The target was 4-amino-4-deoxychorismate lyase from Clostridiaceae.

Target sequence: MYIINGKVQNESIINLDNGFFFGYGVFETILLKGTIPILLKEHLTRLNGSLKKLFIDKCITEEYVLKMISKGHYSDCALKIAVSETNIIITDRKILYKEENYRNGFDVNISNLKRNPYSHTTYIKSLNYYDNLIEKKSSKENGYDEVLFLNTAGKIAEGATTNLFFIKNNKLCTPKMQCGILPGIVRRYIIDILKDIYIVEEGEYVLEDIYNSEGAFLTNSLLGVIRINTIDKKFIIKNNEIDKIREIYMKSLGL

Starting minibinder: VRLPQEELDLIRNGDPEYERDVKREIRDEGSSEAIDIYILIMRVRRARRAGNWALVDAHLAAFA

Co-folded model of the target and the binder:
């Protein structure tokens, strides 16, 4: 079921615009717990900031999203908001992650495709999403749960749909924004809530830093926090600190 | 978790030594109780910064 430009419809009929023809638009994926959108303000700040960068004269408010959640009867789902020059599209999908996924952790591979820190689309969650989709699909077909990108300088950037953290030398480490990563909502949230407990470092890292770490995890708005089990079939240390981090994340948001 | 009034007062006032002790407990043991107290500390701090003392007291009452 879709809401398109404020109208509830069963069919996905949209205006053809640069969003369709050129990927000229942006999107957000927001967790609903019941009818409550988690971190809605942060998601909309990113969405509206990206719209300004694209010169799209639209602003999506919290009030509008809450009205559409009610109107669409959306609940306990992944809520997608996509915006192009002439479309505001709201839809949902089921969240398919189970507790056994968290127990097992994610098996990750490394893409040969490099993040380009000098590209506009690196820093915007745009509808020009081909690289992420094909690399994640290829990764899944090869038996992995996620794919990790290095940037053009050989430094760790991000996953196709996730941001990366690892624990090393009593620090919580994550690639800095200049490595060519999307400014993740959960990534920023975790940095902010943990900086009083951990020494948090945003830096430049190579794969060897993760292999030699005391554990690593991935974040996004649907997963929350999930540990990395392997990278290219090499095991990453299982660390109970990641379980603590997940618990703090979940409790702080009422999840 | 229920807290004695003395500890609730320390949280209400943002006592730095109490907050340091809770953070240390999380790092050392990571008990579910210490995490609950830390979440309370964060919520009280946010409400206090907003000047919303009714919300501060509501958060603390849940732990009384």
């Amino acid at each position: 079921m879709y809401i398109i430009n404020g109208k509830v419809q069963n069919e996905s009929i949209i205006n053809l615009d640069n969003g369709f023809f050129f990927g000229y638009g942006v999107f957000e994926t927001i967790l609903l717990k019941g009818t409550i959108p988690i971190l809605l303000k942060e998601h909309l700040t990113r969405l509206n900031g990206s719209l300004k960068k694209l010169f799209i004269d639209k602003c999506i408010t919290e009030e509008y999203v809450l009205k559409m959640i009610s109107k669409g009867h959306y609940s306990d789902c992944a809520l997608k908001i996509a915006v192009s020059e002439t479309n505001i599209i709201i839809t949902d999908r089921k969240i398919l992650y189970k507790e056994e996924n968290y127990r097992n952790g994610f098996d990750v591979n490394i893409s040969n495709l490099k993040r380009n820190p000098y590209s506009h689309t690196t820093y915007i969650k745009s509808l020009n999403y081909y690289d992420n989709l094909i690399e994640k699909k290829s990764s899944k077909e090869n038996g992995y749960d996620e794919v990790l990108f290095l940037n053009t300088a050989g430094k760790i950037a991000e996953g196709a749909t996730t941001n990366l953290f690892f624990i090393k030398n009593n620090k919580l480490c994550t690639p800095k924004m200049q490595c060519g990563i999307l400014p993740g909502i959960v990534r920023r949230y975790i940095i902010d809530i943990l900086k009083d407990i951990y020494i948090v470092e945003e830096g430049e890292y190579v794969l060897e830093d993760i292999y030699n770490s005391e554990g690593a995890f991935l974040t996004n708005s649907l997963l929350g926090v999930i540990r990395i089990n392997t990278i290219d079939k090499k095991f990453i240390i299982k660390n109970n600190e990641i379980d603590k981090i997940r618990e703090i994340y979940m409790k702080s948001l009422g999840l | 978790v229920r807290l004695p009034q003395e500890e609730l007062d320390l949280i209400r006032n943002g006592d730095p030594e109490y907050e340091r002790d809770v953070k240390r407990e999380i790092r050392d043991e990571g008990s579910s109780e210490a995490i609950d107290i830390y979440i309370l500390i964060m919520r009280v701090r946010r409400a206090r910064r907003a000047g919303n003392w009714a919300l501060v007291d509501a958060h603390l009452a849940a732990f009384a």

All the structures and outcomes here came from computer prediction, and real binding may differ.

## Positions 32 and 35

The first variant changed the binder's third helix, with S to G at position 32 and I to T at position 35. S32 had hydrogen-bonded to target E247 and K251, while I35 lay against target E247 and I248.

Its predicted binding underperformed the starting design. No reliable placement emerged, perhaps because glycine removed a hydroxyl and loosened the helix while threonine offered less nonpolar surface.

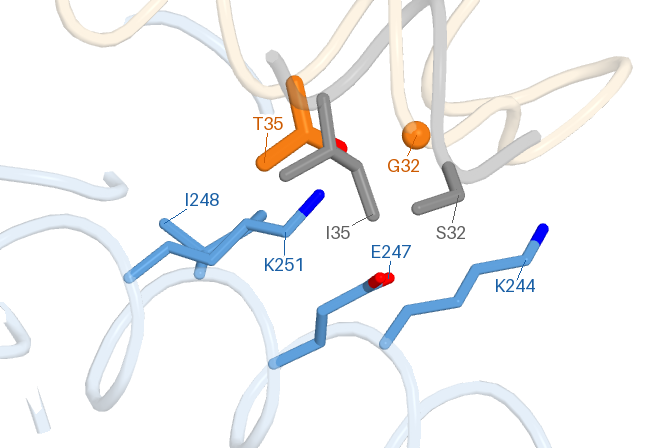
I to T at 35 and S to G at 32 near target E247, I248 and K251, with old side chains gray, new ones orange and target residues blue. Here and below, any dashes link polar atoms that lie close in one sampled model; a bond that most other predictions lack is treated as absent in the text.

## Positions 5 and 42

Next came Q to R at position 5 and M to I at position 42. Q5, in the first helix, had no lasting target contact; M42, in the third, rested on target I193.

The predicted effect was a large improvement, and this became the current lead. R5 made no lasting contact either, but I42 reached both target I193 and S252. The binder shifted, giving up hydrogen bonds to target K244 and E247, while its K23 gained one to the backbone of target K195. A compact, branched side chain at 42 may have fitted better, though neither mutation was tested alone.

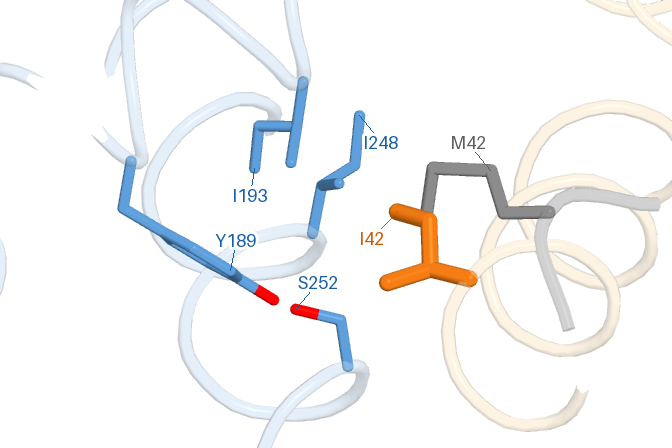
M to I at 42, with target Y189, I193, I248 and S252.

## Positions 23 and 26

In the second helix, we had K to R at position 23 and I to G at position 26. Besides its hydrogen bond, K23 lay along target loop residues D196 and I197; I26 also touched that I197.

These substitutions sharply reduced predicted affinity, and the binder's position became uncertain. Arginine kept the charge, so the nonpolar side chain lost at 26 was a plausible cause.

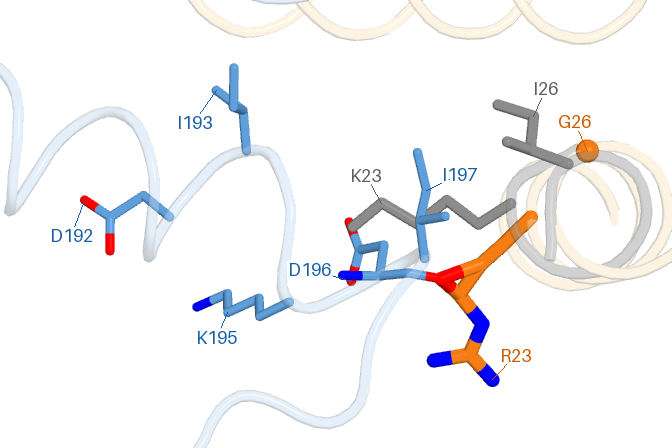
K to R at 23 and I to G at 26, with target K195, D196 and I197.

## Positions 23 and 26 again

The same loop-facing pair changed by K to P at position 23 and I to V at position 26.

Modelled binding fell far below the current lead, with no dependable pose. Proline lacks lysine's amine and tends to disrupt helices, and the shorter valine may have covered target I197 less well.

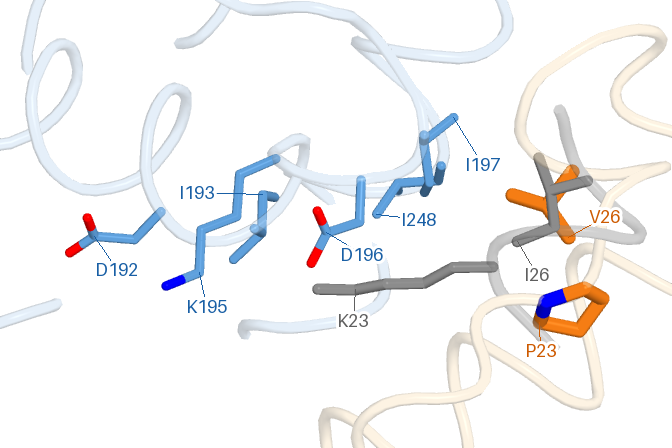
K to P at 23 and I to V at 26, overlaid on the earlier pose, with target K195, D196 and I197.

## Positions 35 and 46

This variant carried I to V at position 35 and R to K at position 46. I35 had touched target I248, while R46 formed a salt bridge with target E42 and leaned on target L253.

The computed effect was a large reduction, and the model could not settle on a placement. Both mutations preserved chemical character but shortened the side chain, so reach may have mattered.

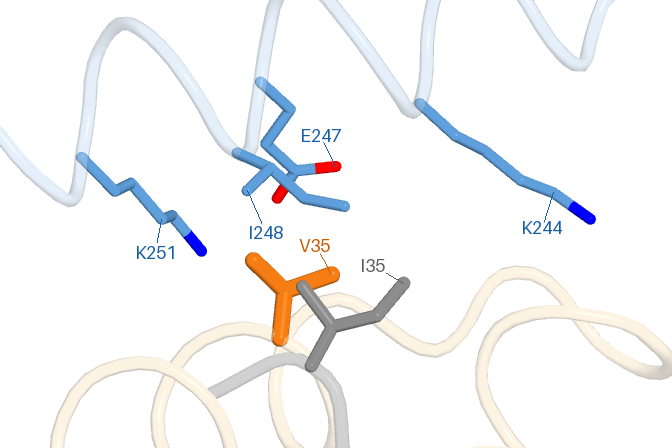
I to V at 35, with target K244, E247, I248 and K251.

## Positions 26 and 39

Here the mutations were I to L at position 26 and I to R at position 39. I26 had rested on target I197, and I39 on target I248 and K251.

The pair greatly weakened predicted affinity, leaving no trustworthy pose. A long, positive arginine probably suited the space beside target K251 poorly, although leucine's different shape could also have contributed.

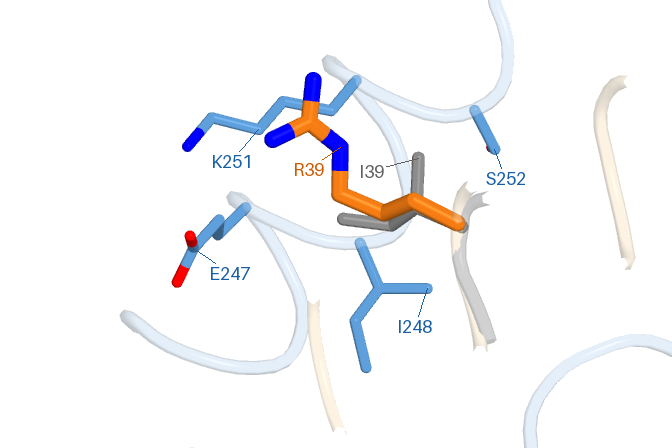
I to R at 39, overlaid on the earlier pose, with target I248, K251 and S252.

## Positions 39 and 46

Then came I to G at position 39 and R to V at position 46, replacing the residue against target I248 and K251 and the one paired with target E42.

In the prediction, this variant outperformed the current lead and took its place. G39 only grazed target K251 and S252, and V46 had no persistent contact. Elsewhere, binder K23 gained a salt bridge with target D196, and binder D36 one with target K251. Removing bulk may have let the binder settle more favorably, though the credit could not be divided between the mutations.

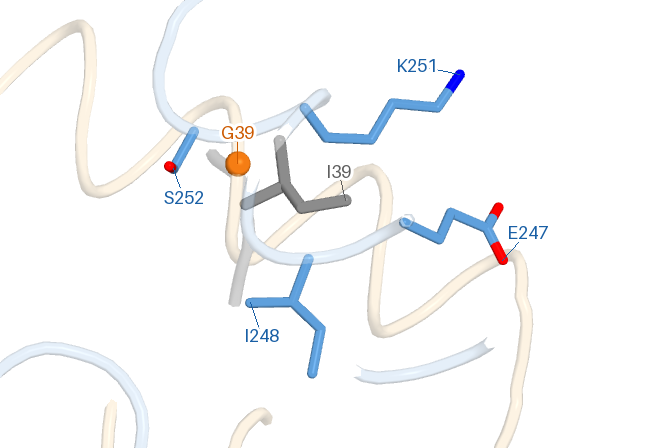
I to G at 39, with target I248, K251 and S252.

## Positions 23 and 32

This variant combined K to E at position 23 with S to T at position 32. K23 had engaged target K195, D196 and I197; S32 just brushed target E247.

The predicted effect was a steep reduction. T32 remained marginal, while E23 lost the hydrogen bond and salt bridge and put a negative charge beside target D196. Repulsion was the likely problem.

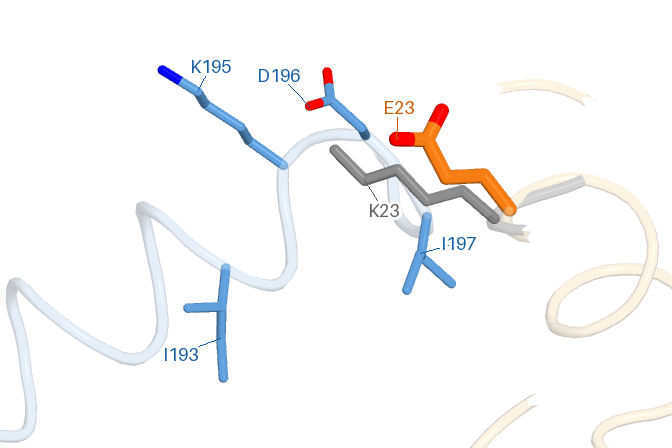
K to E at 23, with target K195, D196 and I197.

## Positions 36 and 42

Next were D to N at position 36 and I to K at position 42. D36 had paired with target K251 while sitting near the like-charged target E247; I42 touched target I193 and S252.

These substitutions cut modelled affinity heavily. Neutral N36 lost the salt bridge. K42 kept isoleucine's partners, but placing a charge against nonpolar target I193 was probably costly.

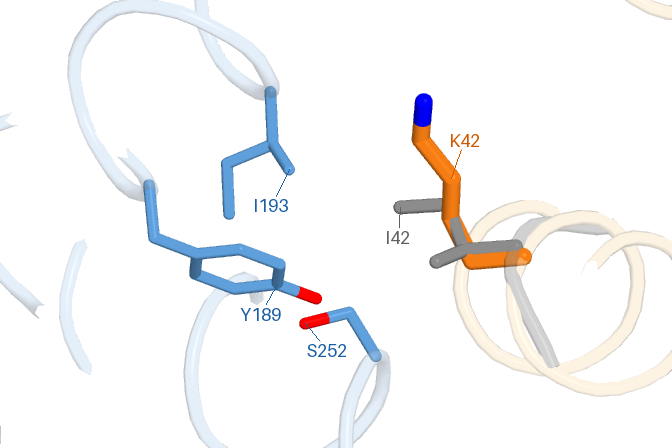
I to K at 42, with target Y189, I193 and S252.

## Positions 23 and 42

K to P at position 23 replaced the partner of target D196, while I to M at position 42 restored the original residue near target I193 and S252.

Predicted binding was far poorer than the current lead's. P23 still touched the target loop but made neither polar bond, and M42 and binder Y38 both lost touch with target I193. Both parts of the grip seemed to suffer.

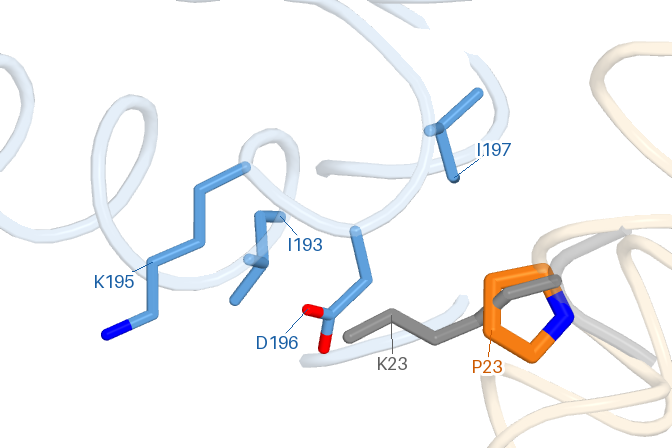
K to P at 23, with target K195, D196 and I197.

## Positions 26 and 36

We then had I to Y at position 26 and D to E at position 36. I26 had lain against target I197, and D36 bridged to target K251.

The computed effect was a large reduction. Yet E36 kept the salt bridge, and Y26 added packing on target K244 and I248 and hydrogen bonds to that K244. Meanwhile, binder K23 lost its bond to target K195, and binder Y38 its packing on target I193. The bulky ring may have gained its contacts by displacing more valuable ones.

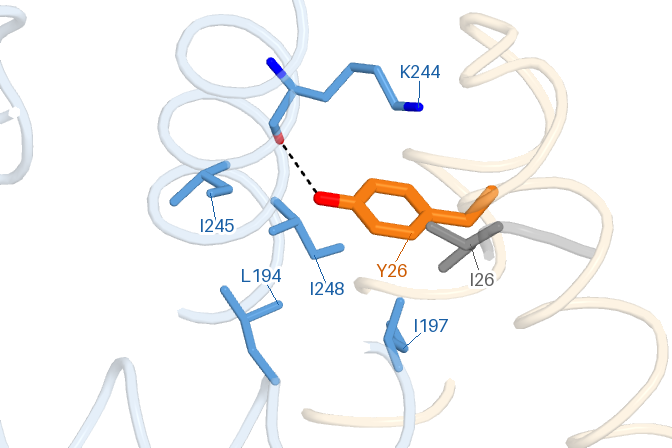
I to Y at 26, with target I197, K244 and I248.

## Positions 35 and 43

This variant had I to T at position 35 and R to N at position 43. I35 had spanned target K244, E247 and I248; R43 hydrogen-bonded to the backbone of target K251 and lay on target S252.

The substitutions strongly reduced expected affinity, and no convincing pose remained. Threonine presumably weakened the nonpolar packing, and asparagine may have been too short to reach the backbone.

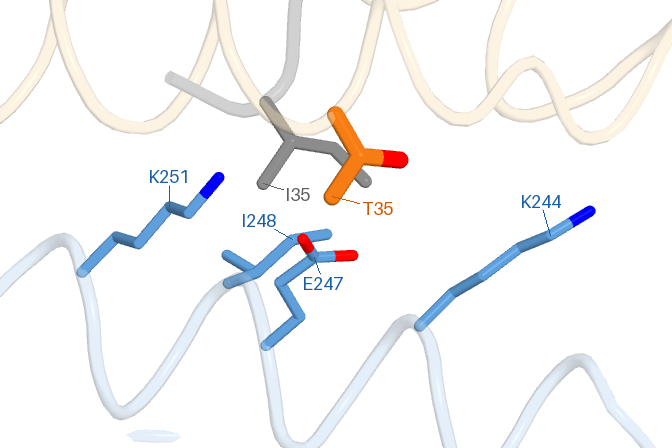
I to T at 35, with target K244, E247 and I248.

## Positions 30 and 38

Next came G to N at position 30, in a binder loop skimming target K244, and Y to E at position 38. Y38 had hydrogen-bonded to the backbone of target I193 and nestled among target I193, I197 and I248.

Modelled binding fell far short of the current lead. N30 stayed peripheral, E38 held no lasting contact, and binder K23 lost its polar bonds. A carboxylate was probably a poor replacement for a ring among isoleucines.

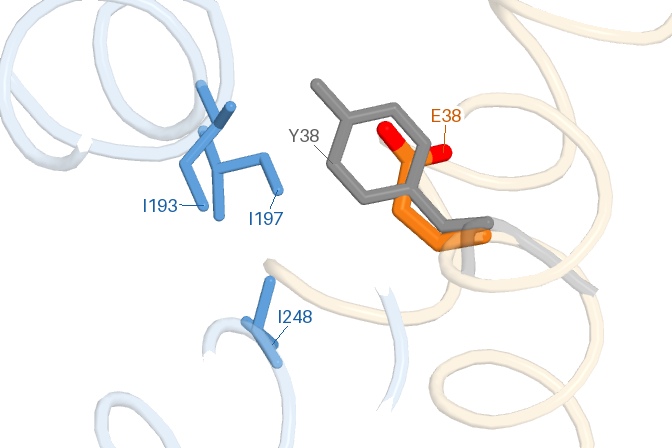
Y to E at 38, with target I193, I197 and I248.

## Positions 23 and 35

K to V at position 23 replaced the lysine bonded to target K195 and D196, and I to M at position 35 the residue lying across target K244, E247 and I248.

The predicted effect was a major reduction. M35 kept the same partners, and binder S32 gained hydrogen bonds to target K251. But V23 could only pack against the loop, again suggesting that the lysine's amine mattered.

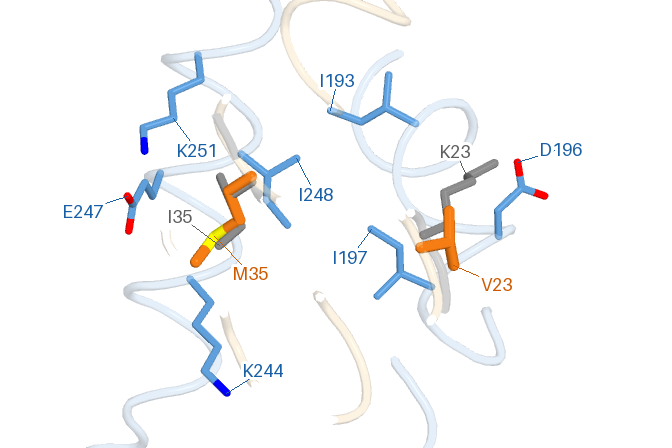
I to M at 35 and K to V at 23, with target D196, I197, K244, E247 and I248.

## Positions 42 and 43

Here we had I to T at position 42 and R to Y at position 43. Both old residues touched target S252; I42 also met target I193, and R43 the backbone of target K251.

The pair sharply lowered predicted affinity and left the placement unresolved. Threonine offered less nonpolar surface, and a rigid ring may have been unable to reproduce arginine's hydrogen bond.

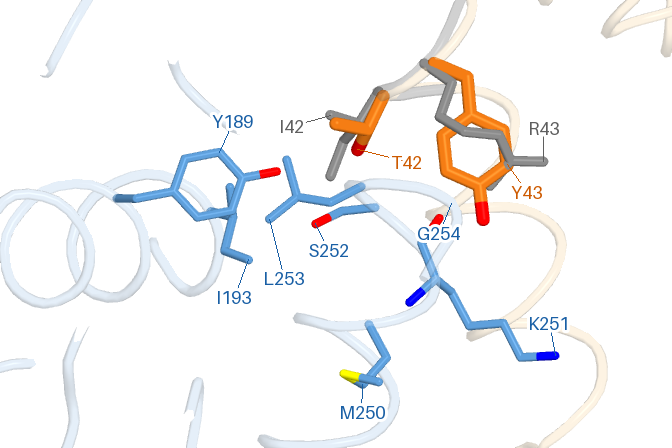
R to Y at 43 and I to T at 42, overlaid on the earlier pose, with target I193, K251 and S252.

## Positions 39 and 42

This variant joined G to A at position 39 with I to Q at position 42. G39 had scarcely met target K251 and S252, while I42 contacted target I193 and S252.

Its predicted binding underperformed the current lead. A39 now pressed on target K251 and S252, but Q42 lost target I193, and binder R43 lost its backbone hydrogen bond. The added methyl may have held the helix away, or glutamine may have been too polar.

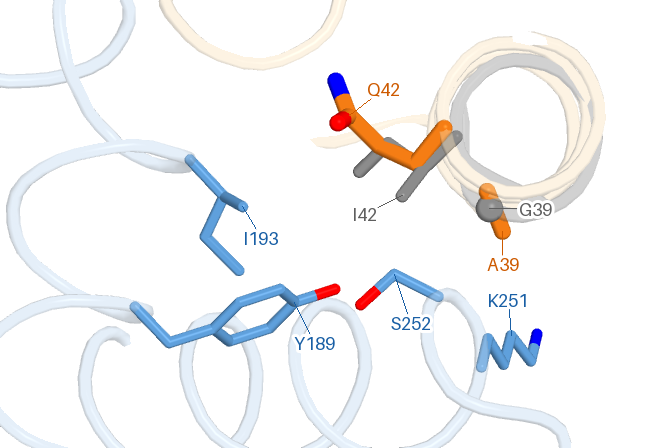
I to Q at 42 and G to A at 39, with target I193, K251 and S252.

## Positions 38 and 42

Y to I at position 38 and I to N at position 42 altered neighbors on the helix face that had both covered target I193.

The computed effect was a large reduction, without a credible pose. Losing tyrosine's ring and hydroxyl while making position 42 polar probably stripped the center of the interface.

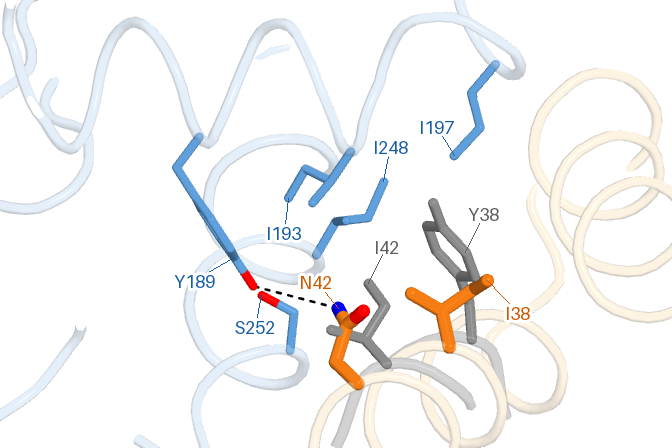
I to N at 42 and Y to I at 38, with target I193, I197, I248 and S252.

## Positions 36 and 43

The mutations here were D to E at position 36 and R to Q at position 43. D36 had paired with the side chain of target K251, and R43 with its backbone.

They were neutral for predicted affinity, so the current lead stayed. E36 rested on target K251 without a salt bridge, but no longer crowded target E247, possibly a balanced trade. Q43 kept arginine's contacts, suggesting that reach and hydrogen bonding mattered more than charge.

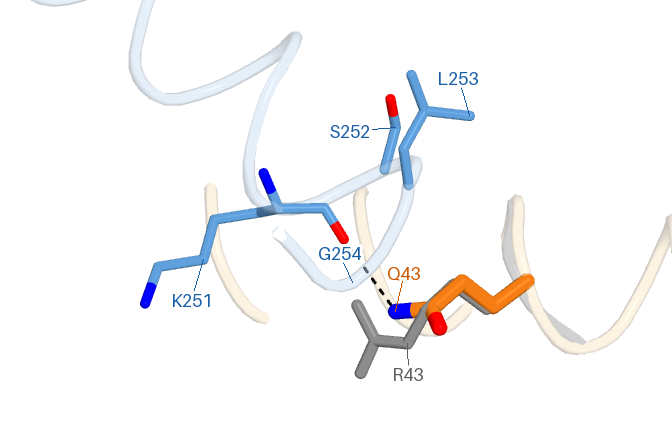
R to Q at 43, with target K251, S252 and L253.

## What the predictions favored

The best design carried Q to R at position 5, I to G at position 39, M to I at position 42 and R to V at position 46. It was predicted to bind far better than the start, with a confidently modelled interface.

Final sequence: VRLPREELDLIRNGDPEYERDVKREIRDEGSSEAIDIYGLIIRVRVARRAGNWALVDAHLAAFA

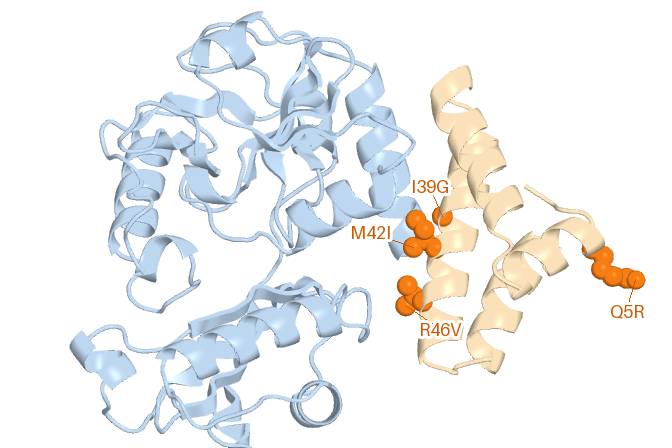
The final complex, with the target pale blue, the binder pale orange and side chains changed from the start as orange spheres.

Because mutations came in pairs, each preference remained an inference. The predictions favored a largely nonpolar center, with binder I26, I35, Y38 and I42 covering target I193, I197 and I248, and the tyrosine also bonding to the backbone. Around it, they favored lysine at binder position 23 for target K195 and D196, an acid at 36 near target K251, and a long hydrogen-bond donor at 43, either arginine or glutamine. Glycine did best at 39, and the salt bridge from 46 appeared dispensable.

They disfavored replacing binder K23, shrinking the central side chains or making them polar, and adding bulk at 26 or 39, even when that bulk created new contacts.